# Mutating a nanobody against a coiled-coil surface

The surface covered by this nanobody was largely helical, with a hydrophobic patch of leucine, alanine and tryptophan among acidic and basic side chains. It belongs to a coiled coil domain-containing protein from a Verrucomicrobiales bacterium.

Target sequence: MEKDKAVAQLHKKIDKASRKIDELRLQTHLAKADAKTAFDKRVKTLEEQRNKLRNDIHHFQRNTSDAWEDLAEGCNSSWKELRTSLRNALNEYRSE

Starting nanobody: QVQLQESGGGLVQAGGSLRLSCAASGRTDDIDIMGWFRQAPGKEREFVAAINWNIGITKYVDSVKGRFTISRDNSKNTVYLEMNSLKPEDTAVYYCGARSGTGLRGASDRSGYYWGQGTQVTVSS

All structures and binding effects here were computed, and none has been tested by experiment. Residues are numbered sequentially along each chain, not by an antibody scheme.

In the starting model, CDR2 made most of the contacts, while CDR1 formed a salt bridge to target Lys80 and CDR3 to target Asp70. Each design was built on the current lead, the best sequence up to that point, and compared with it.

## 1. I57V

Binder Ile57, in CDR2, lay against target Glu2, Trp68 and Glu73. Should the binder carry I57V, the prediction ran, its affinity would fall. The variant had no reliable pose, and the starting sequence remained the lead. Valine is a carbon shorter, and in this arrangement it may have reached those neighbors less well.

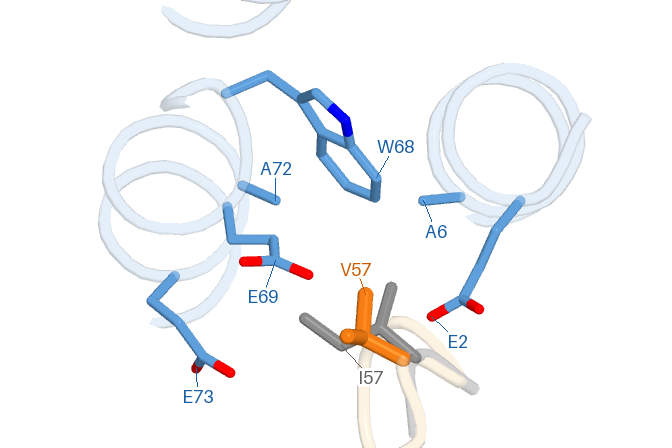
I57V overlaid on the lead's pose, with the old side chain gray, the new one orange, and target Glu2, Ala6, Trp68, Glu69, Ala72 and Glu73 blue. Throughout, dashed lines are the polar contacts of just the one model drawn; the discussion ignores those that don't recur across predictions.

## 2. D32S

Binder Asp32, in CDR1, formed the salt bridge with target Lys80. Carrying D32S, the binder was predicted to bind far worse than the current lead, and the mutation was dropped. No trustworthy complex emerged. Serine has no charge, so the starting interface probably depended on that ion pair.

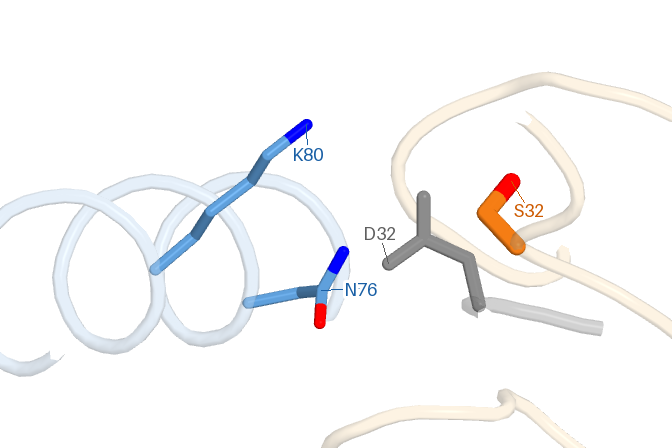
D32S beside target Asn76 and Lys80.

## 3. D30S+N52W+G106S

Binder Asn52, in CDR2, hydrogen-bonded to target Glu73, while Asp30 in CDR1 and Gly106 in CDR3 had no lasting contacts. With D30S+N52W+G106S, the binder was predicted to grip the target better, and this design became the lead.

Trp52 kept the hydrogen bond and spread its ring across target Trp68, Glu69, Ala72 and Asn76. Binder Ser106 gained a hydrogen bond to target Glu69, while binder Ser30 found no steady partner. The pose also shifted: binder Ile55 moved from target Ala72 to Cys75, binder Ile57 left target Glu2 for Phe60 and Ala72, and binder Thr58 lost its backbone hydrogen bond to Glu2. Broader packing was a plausible cause, though this design alone could not apportion the credit.

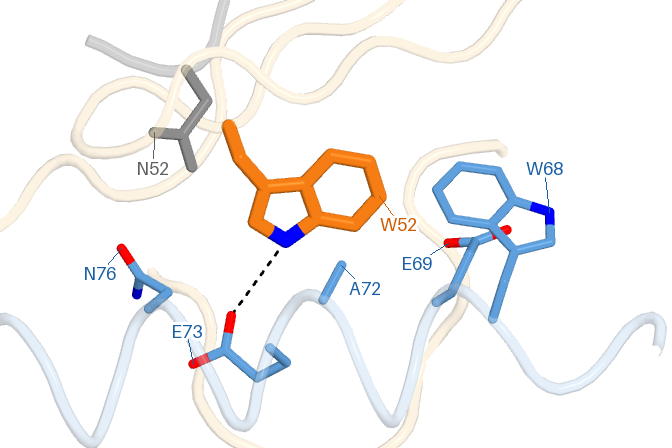
N52W among target Trp68, Glu69, Ala72, Glu73 and Asn76.

## 4. K59E

Binder Lys59, in CDR2, rested on target Trp68 and Glu69 and formed a salt bridge with the latter. Under K59E, the interface was expected to become much weaker, so lysine stayed. The variant could not be placed reliably. Reversing the charge likely turned attraction into repulsion along this acidic stretch.

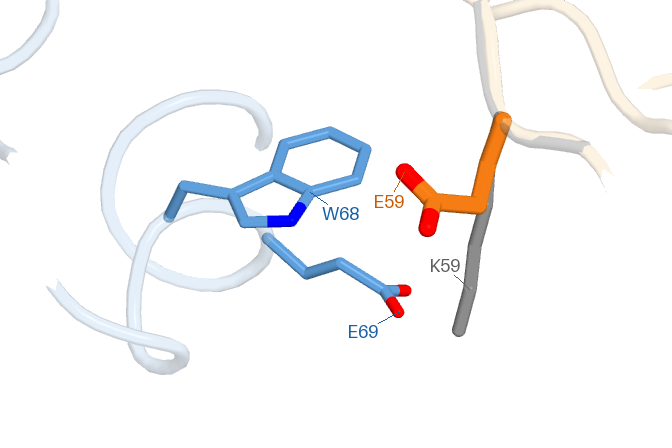
K59E overlaid on the lead's pose, with target Trp68 and Glu69.

## 5. N54T+G56F+T58V

In CDR2, Asn54 hydrogen-bonded to target Asn76 and Arg83, Gly56 grazed target Met1, and Thr58 leaned on that methionine and hydrogen-bonded to its backbone. Once N54T+G56F+T58V was introduced, the modeled interaction weakened sharply, and the lead stood.

No pose was dependable. Threonine may have fallen short of asparagine's partners, valine lacks a hydroxyl, and phenylalanine may have crowded the loop. Any of these could have done the damage.

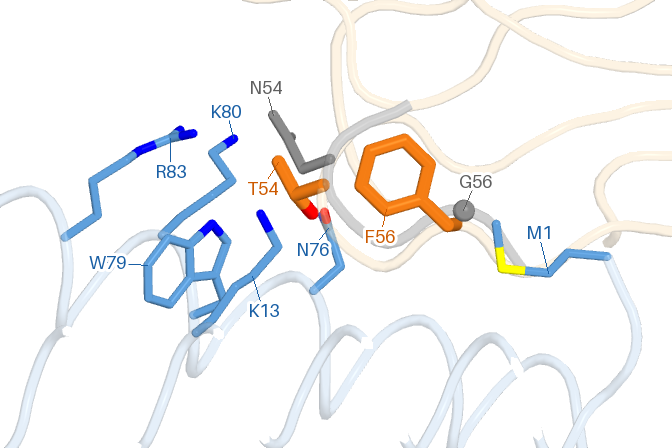
N54T and G56F overlaid on the lead's pose, with target Met1, Lys13, Asn76, Trp79, Lys80 and Arg83.

## 6. W52I

Binder Trp52 covered target Trp68, Glu69, Ala72 and Asn76 and hydrogen-bonded to Glu73. All told, the W52I variant was predicted to bind far more weakly and was discarded. Its placement was uncertain. Isoleucine is hydrophobic but offers neither a broad flat face nor a hydrogen-bond donor, which suggested that hydrophobicity alone was insufficient here.

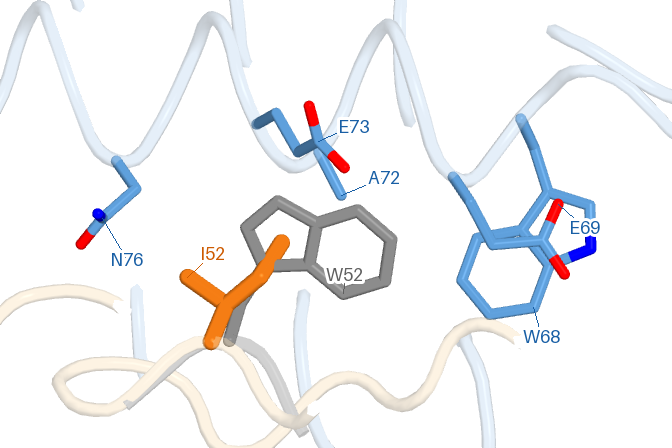
W52I with target Trp68, Glu69, Ala72, Glu73 and Asn76.

## 7. D32R+I55R+G101F

Binder Asp32 paired with target Lys80 and hydrogen-bonded to Asn76. Ile55 in CDR2 nestled against target Leu10, Cys75 and Asn76, and Gly101 in CDR3 brushed target Glu73. Should the binder carry D32R+I55R+G101F, its affinity was expected to fall steeply, and none of these mutations was kept.

No convincing complex formed. Arginine at 32 could repel target Lys80, and arginine at 55 would push charge into a mostly nonpolar site, but neither effect was separated from the added bulk at 101.

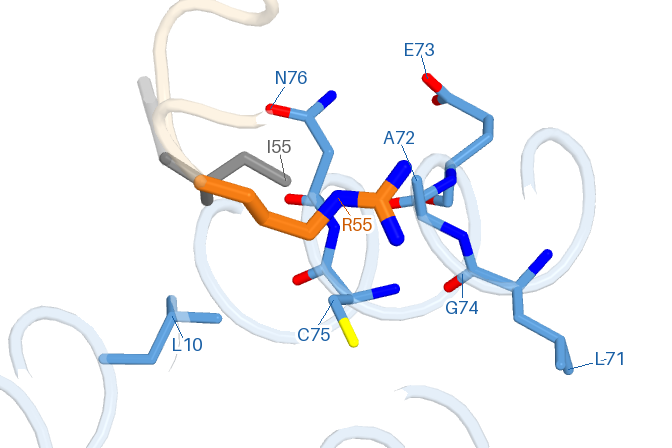
I55R overlaid on the lead's pose, with target Leu10, Leu71, Ala72, Glu73, Gly74, Cys75 and Asn76.

## 8. I55Y

Here binder Ile55, seated against target Leu10, Cys75 and Asn76, changed alone. Carrying I55Y, the binder was computed to bind far worse than the current lead, which was retained. The pose was unresolved. A rigid ring with a polar tip was probably too large for the space isoleucine filled.

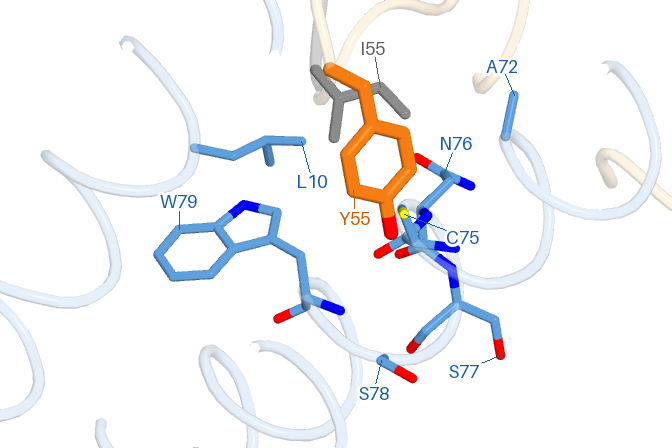
I55Y overlaid on the lead's pose, with target Leu10, Ala72, Cys75, Asn76, Ser77, Ser78 and Trp79.

## 9. W52H+G56M+T58L

Binder Trp52 lay along the target helix between Trp68 and Asn76, while binder Gly56 skimmed target Met1 and binder Thr58 bonded to its backbone. With W52H+G56M+T58L, the predicted grip was worse, and the design was set aside.

There was no reliable pose to inspect. Histidine's smaller ring, the lost threonine hydroxyl or the loss of glycine's flexibility could each have contributed.

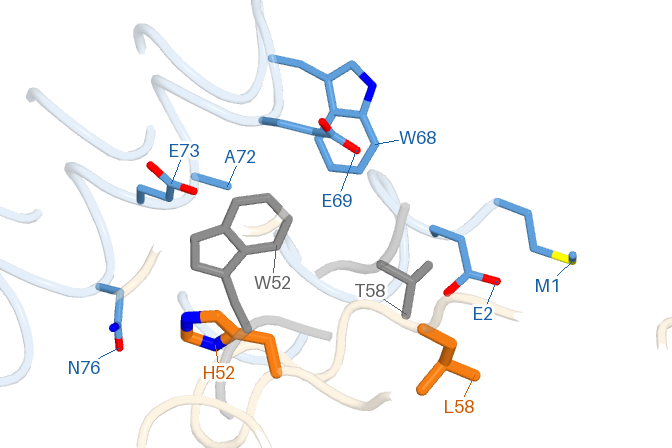
W52H and T58L with target Met1, Glu2, Trp68, Glu69, Ala72, Glu73 and Asn76.

## 10. W52Y+N54I+A107N

Besides Trp52 with its helix contacts, this design replaced binder Asn54, the partner of target Asn76 and Arg83, and Ala107 in CDR3, whose backbone hydrogen-bonded to target Glu69. Under W52Y+N54I+A107N, the modeled interface became much weaker, leaving the lead unchanged.

The variant found no well-defined position. Isoleucine cannot reproduce asparagine's side-chain hydrogen bonds, so the loss could not be pinned on tyrosine alone.

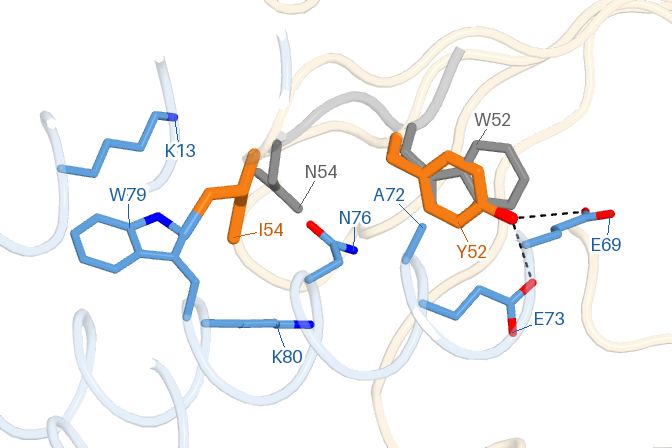
W52Y and N54I with target Lys13, Glu69, Ala72, Glu73, Asn76, Trp79 and Lys80.

## 11. I57Y

Binder Ile57 sat among target Phe60, Trp68 and Ala72. Once I57Y was introduced, the predicted interaction weakened greatly, and the mutation was dropped. No credible pose resulted. Although aromatic neighbors can favor another ring, this site apparently lacked room for one.

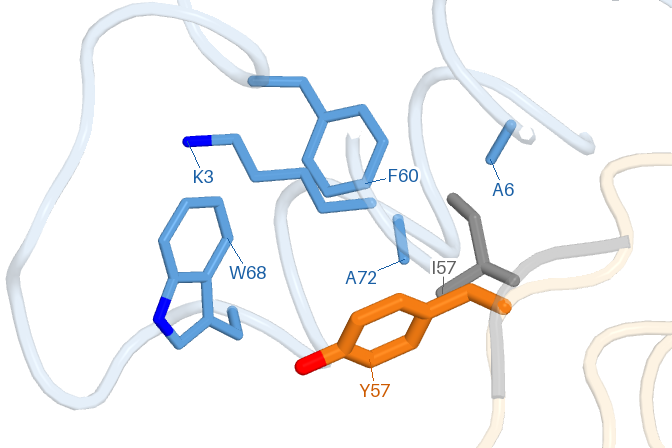
I57Y with target Lys3, Ala6, Phe60, Trp68 and Ala72.

## 12. W52N

This reversion removed the binder's indole from target Trp68, Glu69, Ala72, Glu73 and Asn76 while keeping binder Ser30 and Ser106. All told, the W52N variant was computed to bind more weakly, so tryptophan stayed.

Asn52 retained only the hydrogen bond to target Glu73. The pose shifted, and binder Ile55, Ile57 and Thr58 undid the contact changes of design 3. This isolated Trp52 as a contributor to that gain, probably through both its own packing and the way it seated the loop.

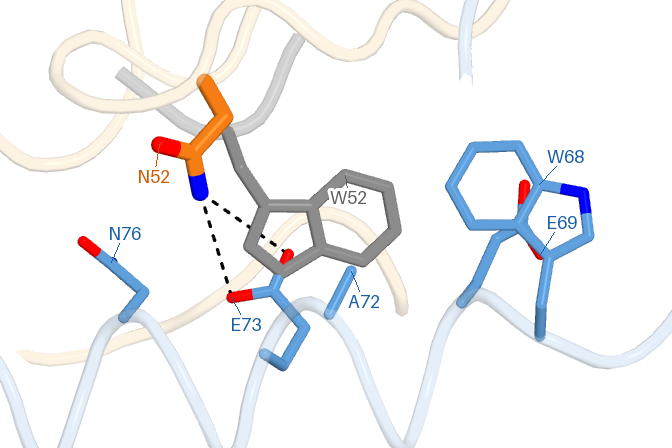
W52N with target Trp68, Glu69, Ala72, Glu73 and Asn76.

## 13. I57V

The mutation from design 1 recurred, with binder Ile57 now touching target Phe60, Trp68 and Ala72. Should this binder carry I57V, its affinity was predicted to rise greatly, and the variant became the lead.

Val57 kept Phe60 and Trp68 but released Ala72. Binder Ile55 took up that contact and gained a backbone hydrogen bond to target Asn76, while binder Thr58 stopped packing against target Met1. In the pose associated with Trp52, a shorter side chain may have let the loop settle closer, whereas in the starting pose it may simply have cost contact.

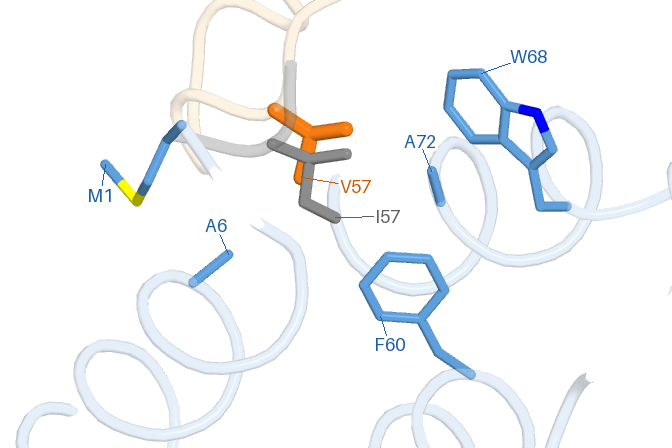
I57V with target Met1, Ala6, Phe60, Trp68 and Ala72.

## 14. T102G

Binder Thr102, in CDR3, made no persistent contact with the target. Carrying T102G, the binder was expected to bind far worse than the current lead, so threonine was kept. The pose was unreliable, and contacts did not explain the loss. Glycine may have loosened the loop.

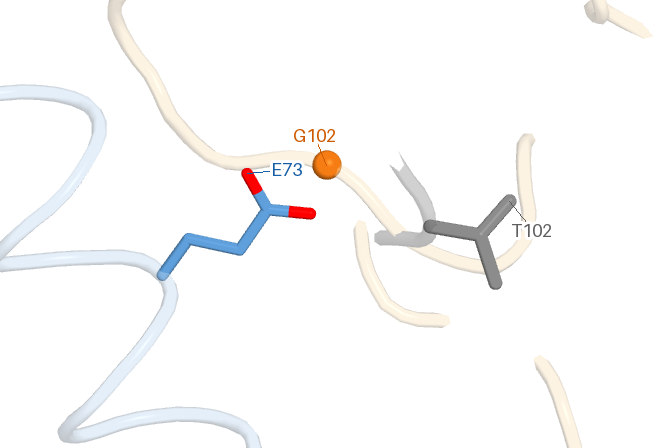
T102G overlaid on the lead's pose, with target Glu73.

## 15. S30M+I31L+L104Y

Binder Ser30 and Ile31, in CDR1, only brushed target Lys80, as Leu104 in CDR3 did target Asp70. With S30M+I31L+L104Y, the modeled grip was about the same, and the lead was not replaced. Met30 and Leu31 had no stable contacts, and Tyr104 still just reached Asp70. These side chains seemed too peripheral to add much.

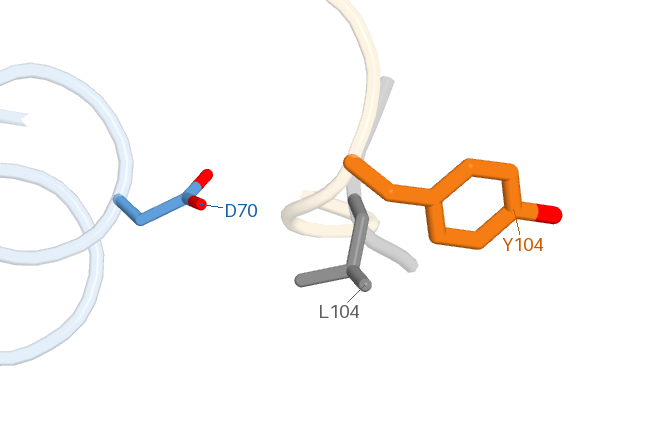
L104Y beside target Asp70.

## 16. I31W+T102N+L104K

Binder Ile31 and Leu104 lay at the fringe, near target Lys80 and Asp70 respectively, and binder Thr102 had no regular partner. Under I31W+T102N+L104K, the interface was predicted to become far weaker, and the design was discarded.

Trp31 and Lys104 kept the same glancing contacts, with no salt bridge from the lysine, and Asn102 grazed target Glu73. These contacts did not account for the drop. Together with design 14, it hinted that Thr102 supports the shape of CDR3, though the other mutations could share the blame.

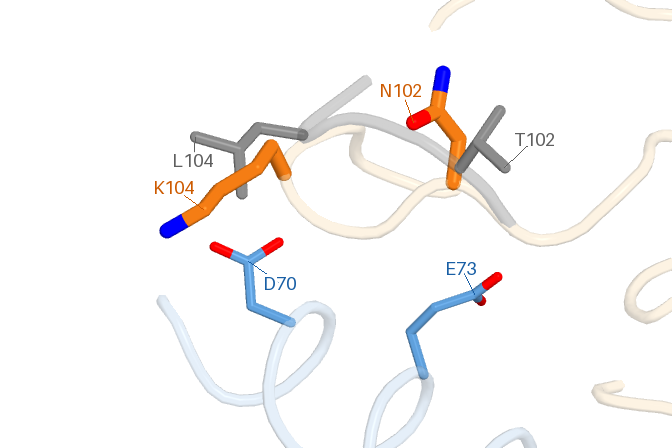
L104K and T102N with target Asp70 and Glu73.

## 17. D32S

Binder Asp32 still formed its salt bridge with target Lys80, as it had before design 2. Once D32S was introduced, the computed interaction strengthened, and this design became the lead.

Ser32 made a backbone hydrogen bond to target Asn76, and binder Thr58 gained a backbone-to-backbone bond with target Met1. With CDR2 better seated, the salt bridge had perhaps become dispensable, allowing a smaller residue to fit more closely.

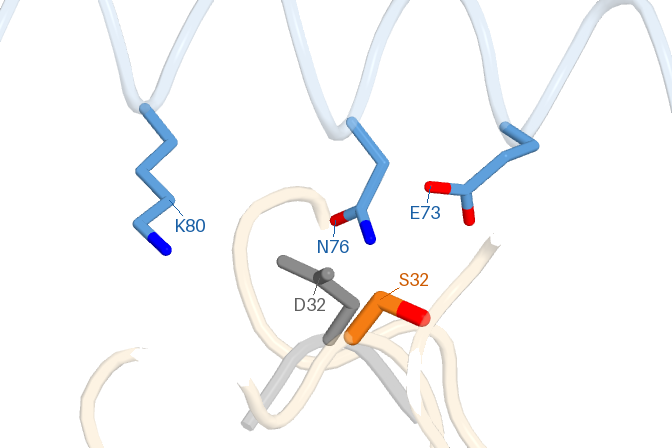
D32S with target Glu73, Asn76 and Lys80.

## What the predictions favor on this target

The best design overall was design 17, carrying D30S+D32S+N52W+I57V+G106S. It had a confidently modeled interface and was predicted to bind far better than the start.

Final nanobody: QVQLQESGGGLVQAGGSLRLSCAASGRTDSISIMGWFRQAPGKEREFVAAIWWNIGVTKYVDSVKGRFTISRDNSKNTVYLEMNSLKPEDTAVYYCGARSGTGLRSASDRSGYYWGQGTQVTVSS

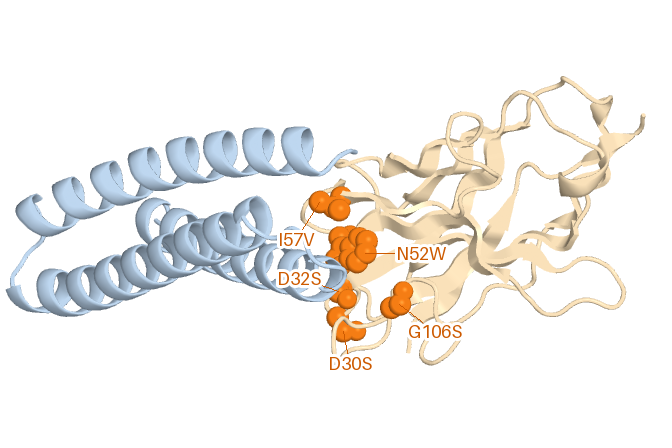
The whole final complex, with the target pale blue, the binder pale orange and the side chains that differ from the start as orange spheres.

The predictions favored an interface carried by CDR2. Binder position 52 did best with tryptophan, lying across target Trp68, Glu69, Ala72, Glu73 and Asn76. Isoleucine suited position 55, against target Leu10, Ala72, Cys75, Asn76 and Trp79, and the smaller valine suited 57, against target Phe60 and Trp68.

Polar contacts surrounded this core. Binder Lys59 supplied a positive charge for target Glu69, which also hydrogen-bonded to binder Ser106 and the Ala107 backbone. Binder Asn54 engaged target Asn76 and Arg83, and binder Gly56 and Thr58 held the backbone of target Met1. Of these, only Lys59 was tested alone.

The predictions argued against tyrosine at 55 or 57, negative charge at 59, smaller replacements for Trp52, and glycine in place of Thr102. They favored Val57 and Ser32 only in the remodeled interface containing Trp52, so a mutation rejected in one pose can deserve another try after the pose changes.